Mutating a minibinder against a bacterial ACT domain-containing protein

The binder covers a patch of β-strands, with adjoining loops and helix edges, on a bacterial ACT domain-containing protein. This surface mixes hydrophobic, polar and charged side chains.

Target sequence: MAYQIVVFAENRPGRLEKITGVLAEAGINIRAITVASSDGFGVVKLLVDRPGEAVMRLKEAGLSASLQEVLAVPMEDRPGGLHEVLQVFAEKGINLQDAYGFVEEPGRRAILVVEVEDIEGAKKSLKEADLPPIADDELYSL

Starting minibinder, 93 residues: NEYYDRNGYFQDAEDVFDVHRFFVDDVLEKAPPGLRERLRREFDRVMRRLRRKADRMTPRELHRRFIRDFREVLRENGAGQFEYKLDFLERFQ

The two are predicted to dock like this:
Amino acid sequence: MAYQIVVFAENRPGRLEKITGVLAEAGINIRAITVASSDGFGVVKLLVDRPGEAVMRLKEAGLSASLQEVLAVPMEDRPGGLHEVLQVFAEKGINLQDAYGFVEEPGRRAILVVEVEDIEGAKKSLKEADLPPIADDELYSL
Amino acid sequence: NEYYDRNGYFQDAEDVFDVHRFFVDDVLEKAPPGLRERLRREFDRVMRRLRRKADRMTPRELHRRFIRDFREVLRENGAGQFEYKLDFLERFQ
């Protein structure tokens, strides 16, 4: 299963630096990051190579951190690649609660990280459409 | 309880406590000084009560209980201007 890190943090100068500094000291690679906030109260979501250790290190540093299961969906890194994936989501009735992406192999493969309400249902639908989510051991070894 | 929590933001009760500790700290930092100590005592009372009950709830139920009880604390203490922060947290189940 693939996991993202969720950190609830004040969105002010130095908070992202602290979060990323903890991970840097631990030698943890950040694959992707997204920030959502309202009036300085918000959440940072990170995809990392060692999510369990990342949460432990962030908690030791006094930060609010938890794991959340996500799906990592492969897409082609070319014009229309994301659109093709989203057409499958629409056809299967999969509602995205949040999403972010990163390029894994330029010109060849990118990864769409998605939050969905029904992980198991979405996995089944994606497999039926020949778009199986990336296995967690593969995702973390990128 | 593991089945229900796989699809949520919270894996266990400690994740819920961490988030709500963040809420408490953020409100206390921004609260008027004259209100801060009363809010601290009332928030801490809620935290202790829910910690004693946490093993009888899913993380999702615990999160919902915190939001409800913290909203009551805010309203009872004239701190309603901070309720929107609980509305934001409520989006994360």
């Amino acid at each position: 299963m693939a996991y993202q890190i969720v950190v609830f943090a004040e969105n002010r100068p130095g908070r992202l630096e602290k979060i990323t500094g903890v991970l840097a000291e631990a030698g943890i690679n950040i694959r992707a990051i997204t920030v959502a906030s309202s009036d300085g109260f918000g959440v940072v979501k990170l995809l990392v190579d060692r999510p369990g250790e990342a949460v432990m290190r962030l908690k030791e540093a006094g930060l609010s951190a938890s794991l959340q299961e996500v799906l990592a969906v492969p897409m082609e890194d070319r014009p229309g690649g994301l659109h093709e994936v989203l057409q499958v989501f629409a056809e299967k009735g999969i509602n995205l609660q949040d999403a972010y992406g990163f390029v894994e192999e330029p010109g060849r493969r990118a990864i769409l990280v998605v939050e969905v309400e029904d992980i198991e249902g979405a996995k089944k639908s994606l497999k039926e459409a020949d778009l199986p989510p990336i296995a967690d051991d593969e995702l973390y070894s990128l | 309880n593991e089945y229900y929590d796989r699809n949520g933001y919270f894996q266990d009760a400690e994740d819920v406590f961490d988030v709500h500790r963040f809420f408490v700290d953020d409100v206390l930092e921004k609260a008027p000084p004259g209100l801060r100590e009363r809010l601290r005592r009332e928030f801490d009372r809620v935290m202790r009560r829910l910690r004693r009950k946490a093993d009888r709830m899913t993380p999702r139920e615990l999160h919902r209980r915190f939001i409800r009880d913290f909203r009551e604390v805010l309203r009872e203490n004239g701190a309603g201007q901070f309720e929107y922060k609980l509305d934001f947290l409520e989006r994360f189940q």

All structures and binding outcomes here are computed predictions from a model's assessment of the interface, not measurements. Each variant makes one mutation in the best design so far, initially the starting binder, and is compared with it.

1. The model cannot place the starting binder reliably, so the contacts of its loop residue Phe92 are unknown. What happens when p.Phe92Gln trades the ring for an amide? Result: The variant is predicted to bind worse. Its placement is also uncertain, so lost hydrophobic contact is only a possible cause.

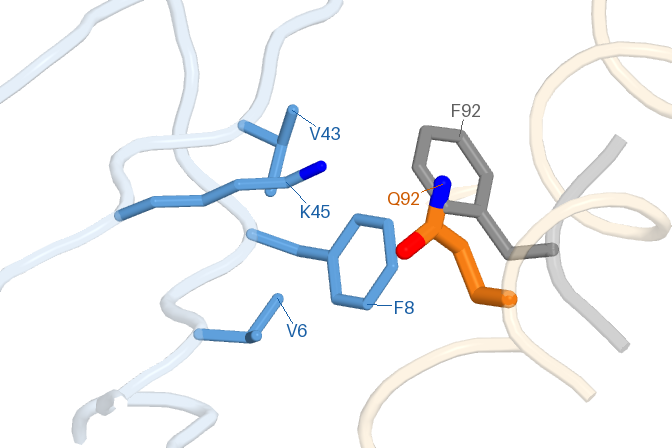
The p.Phe92Gln site, with the old side chain gray, the new one orange, and target Val6, Phe8, Val43 and Lys45 blue. Dashes in these pictures mark polar contacts in a single prediction; the text goes by what most predictions agree on, which may be fewer bonds.

2. Binder Arg6 lies in a loop, with no assignable partner. Does reversing its charge with p.Arg6Glu matter? Result: Predicted binding is about the same. No dependable binding arrangement emerges, and arginine stays.

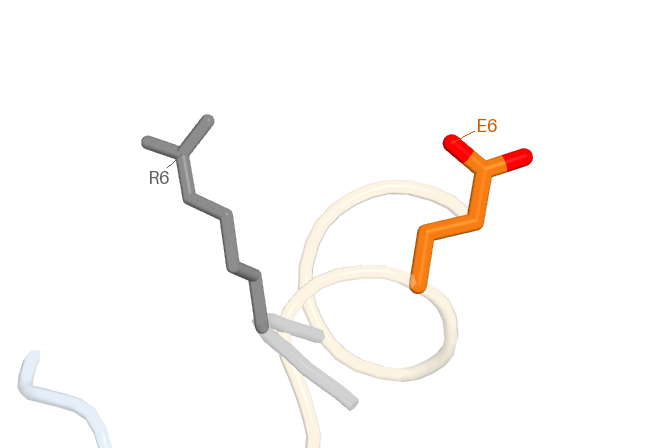
The p.Arg6Glu site, with the old binder laid onto the new pose.

3. The contacts of Lys85, in the binder's fourth helix, are likewise unknown. What does trimming it with p.Lys85Ala do? Result: By the model, binding is about as likely as before. The placement remains unresolved, and lysine is kept.

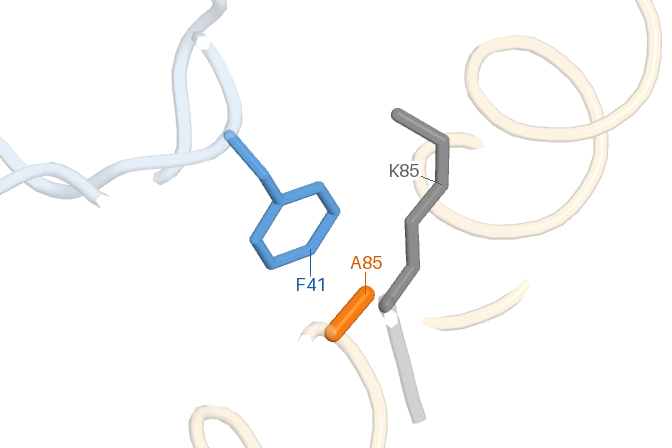
The p.Lys85Ala site beside target Phe41.

4. Next door, binder Tyr84 also lacks established contacts. How does the smaller ring of p.Tyr84His fare? Result: The modelled interface is essentially no better or worse. It is still too uncertain to interpret, and tyrosine stays.

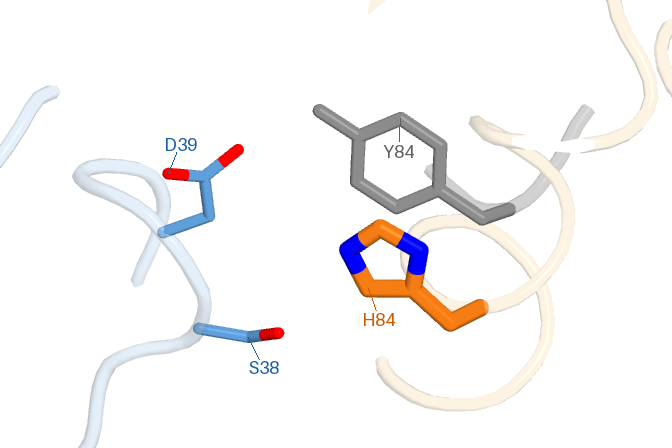
The p.Tyr84His site with target Ser38 and Asp39.

5. Glu29, in the binder's first helix, has no known partner. What follows when p.Glu29Asp shortens it but keeps the charge? Result: There is no appreciable change in predicted binding. The model still cannot settle the complex, and the starting design stands.

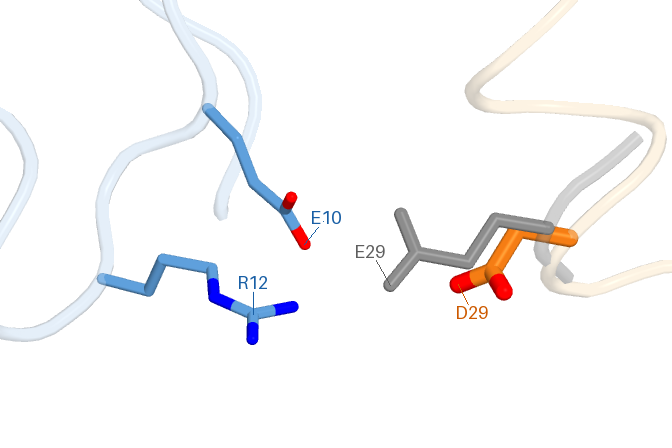
The p.Glu29Asp site with target Glu10 and Arg12.

6. Binder Gly8 is a loop residue whose contacts are undetermined. What does adding a small side chain with p.Gly8Ser do? Result: The modelled interface improves, and the mutation is carried forward. The binder now has a credible placement, though Ser8 only grazes target Leu67 and Gln68. Serine is less flexible than glycine and may steady the loop.

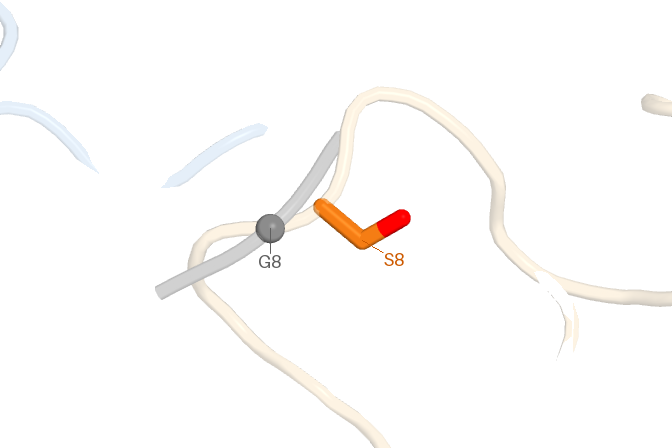
A close-up of p.Gly8Ser.

7. Asp15, in the binder's first helix, forms a salt bridge with target Lys59. What comes of the longer, neutral side chain in p.Asp15Gln? Result: This variant is predicted to bind far better and becomes the best design so far. Gln15 hydrogen-bonds to the backbone of target Ala65 and rests against Ser66, while binder Lys85 gains contact with target Phe41. An amide can donate a hydrogen bond where a carboxylate cannot, which probably suits this strand.

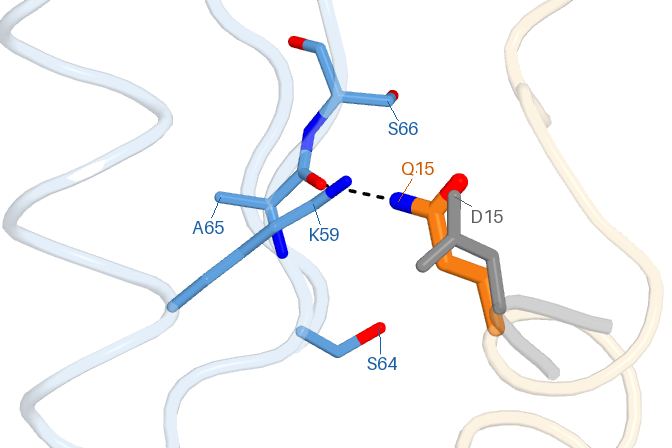
The p.Asp15Gln site with target Lys59, Ser64, Ala65 and Ser66.

8. Phe88, in the binder's fourth helix, lies against target Ala36, Ser37, Ser38, Phe41 and Gly42. How does a small polar replacement, p.Phe88Asn, fare? Result: Binding is far less likely, by the model, and phenylalanine stays. The binder loses its reliable placement, suggesting that the broad ring anchors this helix.

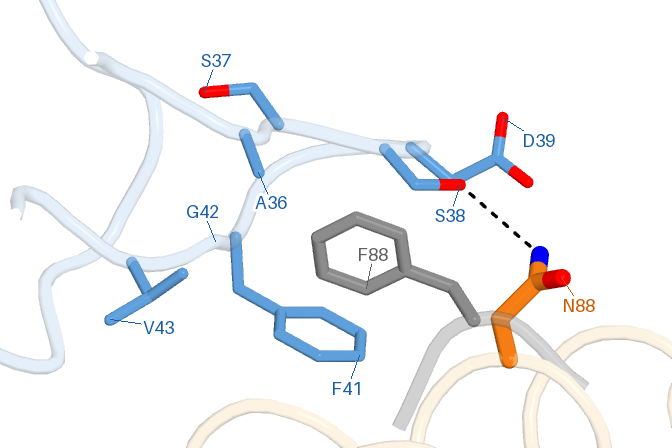
The p.Phe88Asn site with target Ala36, Ser37, Ser38, Phe41 and Gly42.

9. Binder Arg6 now touches target Met1, forms salt bridges with Glu69 and Glu120, and sits near the like-charged Lys123. Its backbone also hydrogen-bonds to that of target Glu69. What does p.Arg6Pro do? Result: The modelled interface deteriorates, so arginine remains. Pro6 keeps only the backbone bond, and binder Asn7 and Asp26 lose contacts with target Val116 and Gly40, respectively. The salt bridges may count once the binder is seated, which would fit the indifference to glutamate earlier.

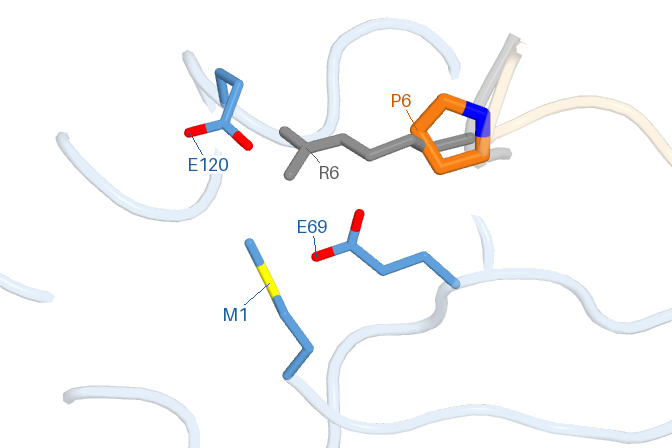
The p.Arg6Pro site with target Met1, Glu69 and Glu120.

10. The binder's loop residue Tyr9 nestles among target Val6, Phe8, Val43 and Gln68, and hydrogen-bonds to Lys45, Glu115 and, through its backbone, Ser66. What happens with the short, branched side chain of p.Tyr9Val? Result: Predicted binding is far worse, and the variant is dropped. No trustworthy placement survives, probably because valine has neither the ring's reach nor its hydroxyl.

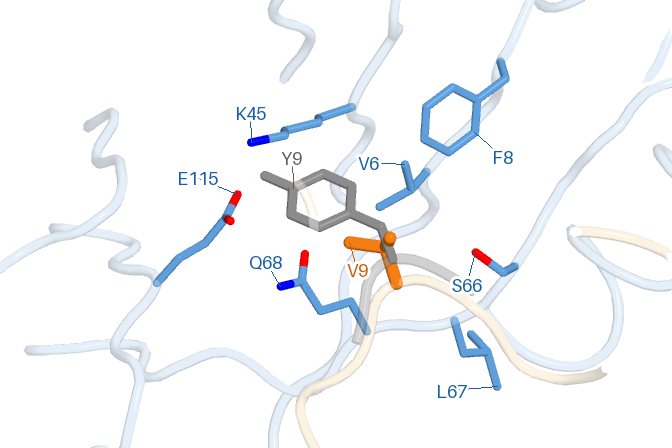
The p.Tyr9Val site with target Val6, Phe8, Lys45, Gln68 and Glu115.

11. Binder Ser8 only brushes target Leu67 and Gln68. Does enlarging it with p.Ser8Asn make a difference? Result: The modelled interface deteriorates sharply, and serine stays. Asn8 skims target Leu67, while binder Arg6, Asn7 and Tyr9 lose contacts with target Met1, Gln68 and Val43, respectively. Serine may shape a loop that glycine leaves too loose and asparagine distorts.

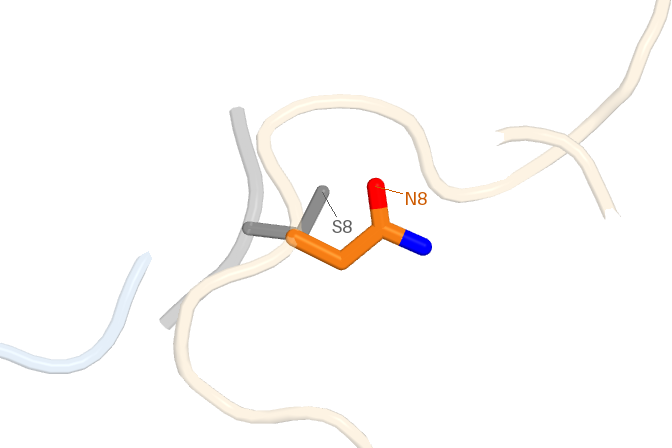
A close-up of p.Ser8Asn.

12. Binder Phe88 covers target Ala36 to Ser38, Phe41 and Gly42. What does adding a hydroxyl with p.Phe88Tyr do? Result: The variant is predicted to bind worse and is set aside. Tyr88 hydrogen-bonds to the backbone of target Ala36 and keeps the other contacts, but binder Tyr84 and Lys85 lose their packing against target Asp39 and Phe41, respectively. Accommodating the hydroxyl may shift the helix.

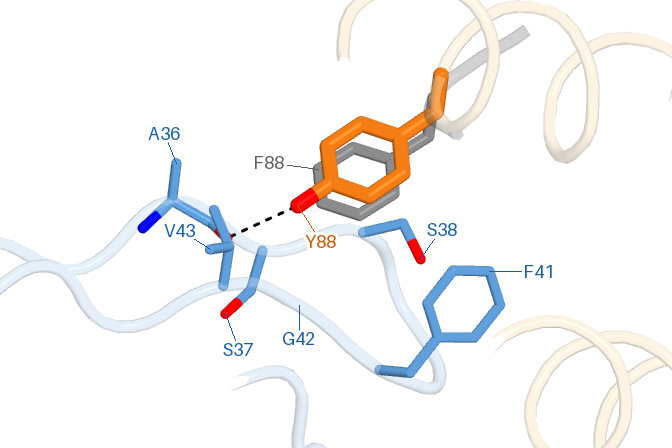
The p.Phe88Tyr site with target Ala36, Ser37, Ser38, Phe41 and Gly42.

13. Asp26, in the binder's first helix, touches target Gly40 and Phe41 near the like-charged Asp39. How does removing its carboxylate with p.Asp26Ala turn out? Result: By the model, the variant is less likely to bind, so aspartate stays. Ala26 has no lasting contact, and binder Gln15 releases target Ala65 and Ser66. These losses apparently outweigh new contacts from binder Lys30 and Lys85 to target Asp39, and from binder Phe88 to target Val43.

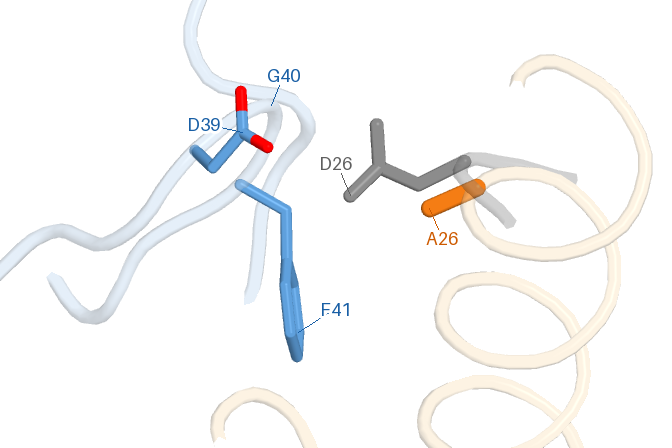
The p.Asp26Ala site with target Asp39, Gly40 and Phe41.

14. The binder's loop residue Gln11 lies against target Ser66 and Leu67, hydrogen-bonding to the latter's backbone. What does a ring do here, in p.Gln11Tyr? Result: Predicted binding worsens, and the mutation is not kept. Tyr11 makes only glancing contact with target Lys59 and Ser66, and binder Gln15 loses its hold on target Ala65 and Ser66. The ring may be too bulky beside this strand.

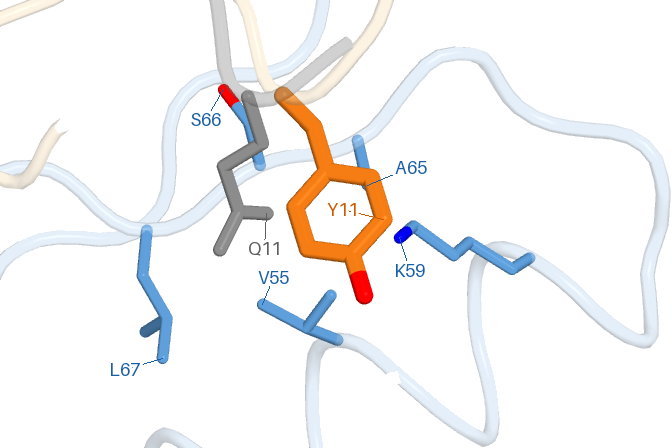
The p.Gln11Tyr site with target Lys59, Ala65, Ser66 and Leu67.

15. Binder Gln11 reaches target Ser66 and Leu67 with a flexible amide side chain. What if p.Gln11Asn shortens it by one carbon? Result: The modelled interface improves, giving a new best design so far. Asn11 keeps the same contacts, while binder Lys85 leaves target Phe41. The contacts do not explain the gain, though a shorter side chain may cost less to immobilize.

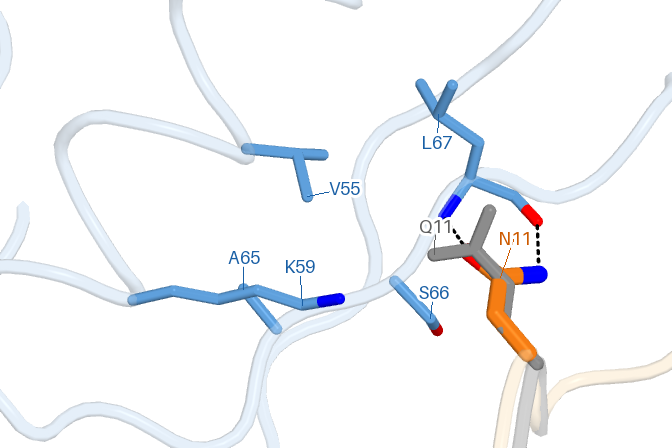
The p.Gln11Asn site with target Lys59, Ala65, Ser66 and Leu67.

16. Binder Asn11 touches target Ser66 and bonds to the Leu67 backbone. How does the similarly sized, nonpolar side chain of p.Asn11Leu fare? Result: The variant is far less likely to bind, by the model, and asparagine stays. Leu11 retains only target Ser66, and binder Gln15 loses its bond to target Ala65. Together with the tyrosine variant, this suggests that the position needs a hydrogen-bonding amide.

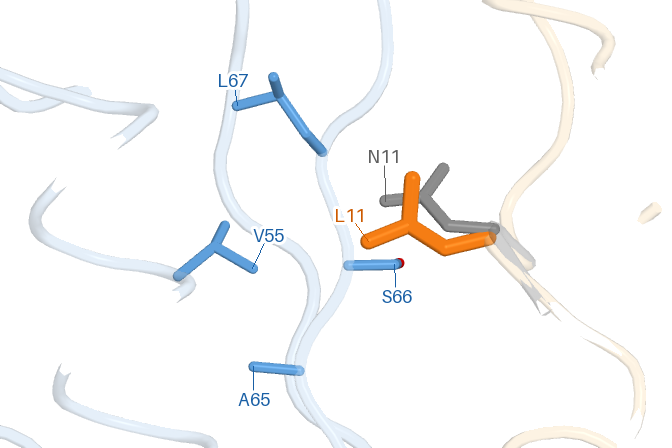
The p.Asn11Leu site with target Val55, Ala65, Ser66 and Leu67.

17. Binder Tyr9 spans target Val6, Phe8 and Val43 and bonds to Lys45 and Glu115. What does another polar ring do, in p.Tyr9His? Result: The modelled interface deteriorates, and tyrosine is retained. His9 still touches target Val6 and Phe8 and hydrogen-bonds to Ser66, Gln68 and Glu115, but loses Val43 and Lys45. Its shorter reach probably costs more than new hydrogen bonds from binder Asp18 and Asp26 to target Ser64 and Gly40 repay.

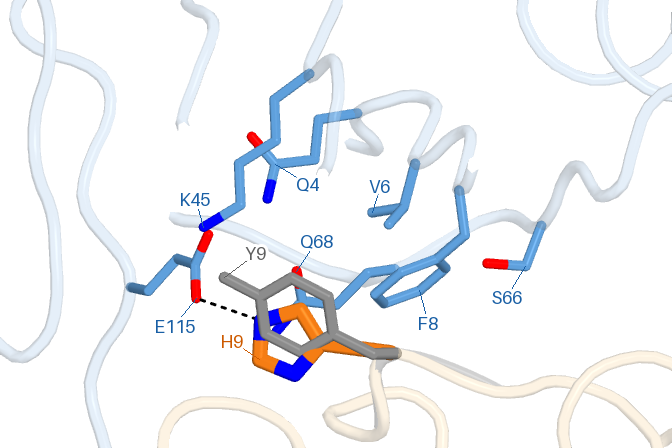
The p.Tyr9His site with target Val6, Phe8, Lys45, Gln68 and Glu115.

The best design overall is variant 15, which combines p.Gly8Ser, p.Gln11Asn and p.Asp15Gln. It has a confidently modelled interface and is predicted to bind far better than the start.

Final sequence: NEYYDRNSYFNDAEQVFDVHRFFVDDVLEKAPPGLRERLRREFDRVMRRLRRKADRMTPRELHRRFIRDFREVLRENGAGQFEYKLDFLERFQ

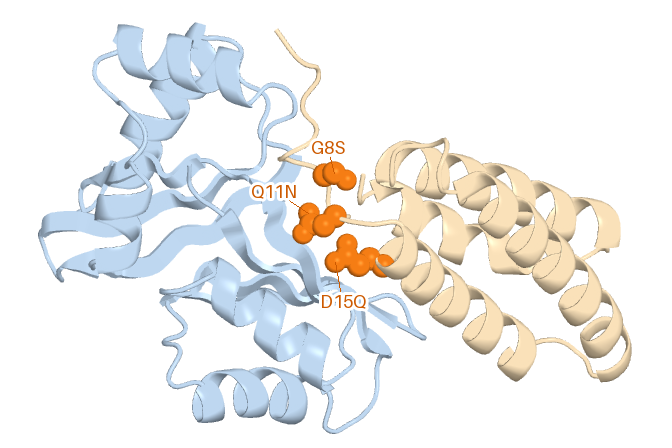
The final complex, with the target pale blue, the binder pale orange, and side chains that differ from the start as orange spheres.

Against this target, the predictions favor two aromatic anchors on the binder. Tyr9 combines packing around target Val6, Phe8 and Val43 with hydrogen bonds to Lys45 and Glu115, while binder Phe88 lays a plain ring against the target stretch from Ala36 to Val43. They also favor amides at binder positions 11 and 15, asparagine and glutamine respectively, which bond to the target backbone at Leu67 and Ala65. In support, the binder does best with a small serine at 8, arginine at 6 facing target Glu69, and aspartate at 26 against target Gly40 and Phe41.

The predictions argue against shrinking either anchor, adding a hydroxyl at 88, placing a bulky or nonpolar residue at 11, or enlarging Ser8. They also caution against judging a mutation locally, since a new hydrogen bond or relief of charge repulsion can come with lost contacts elsewhere.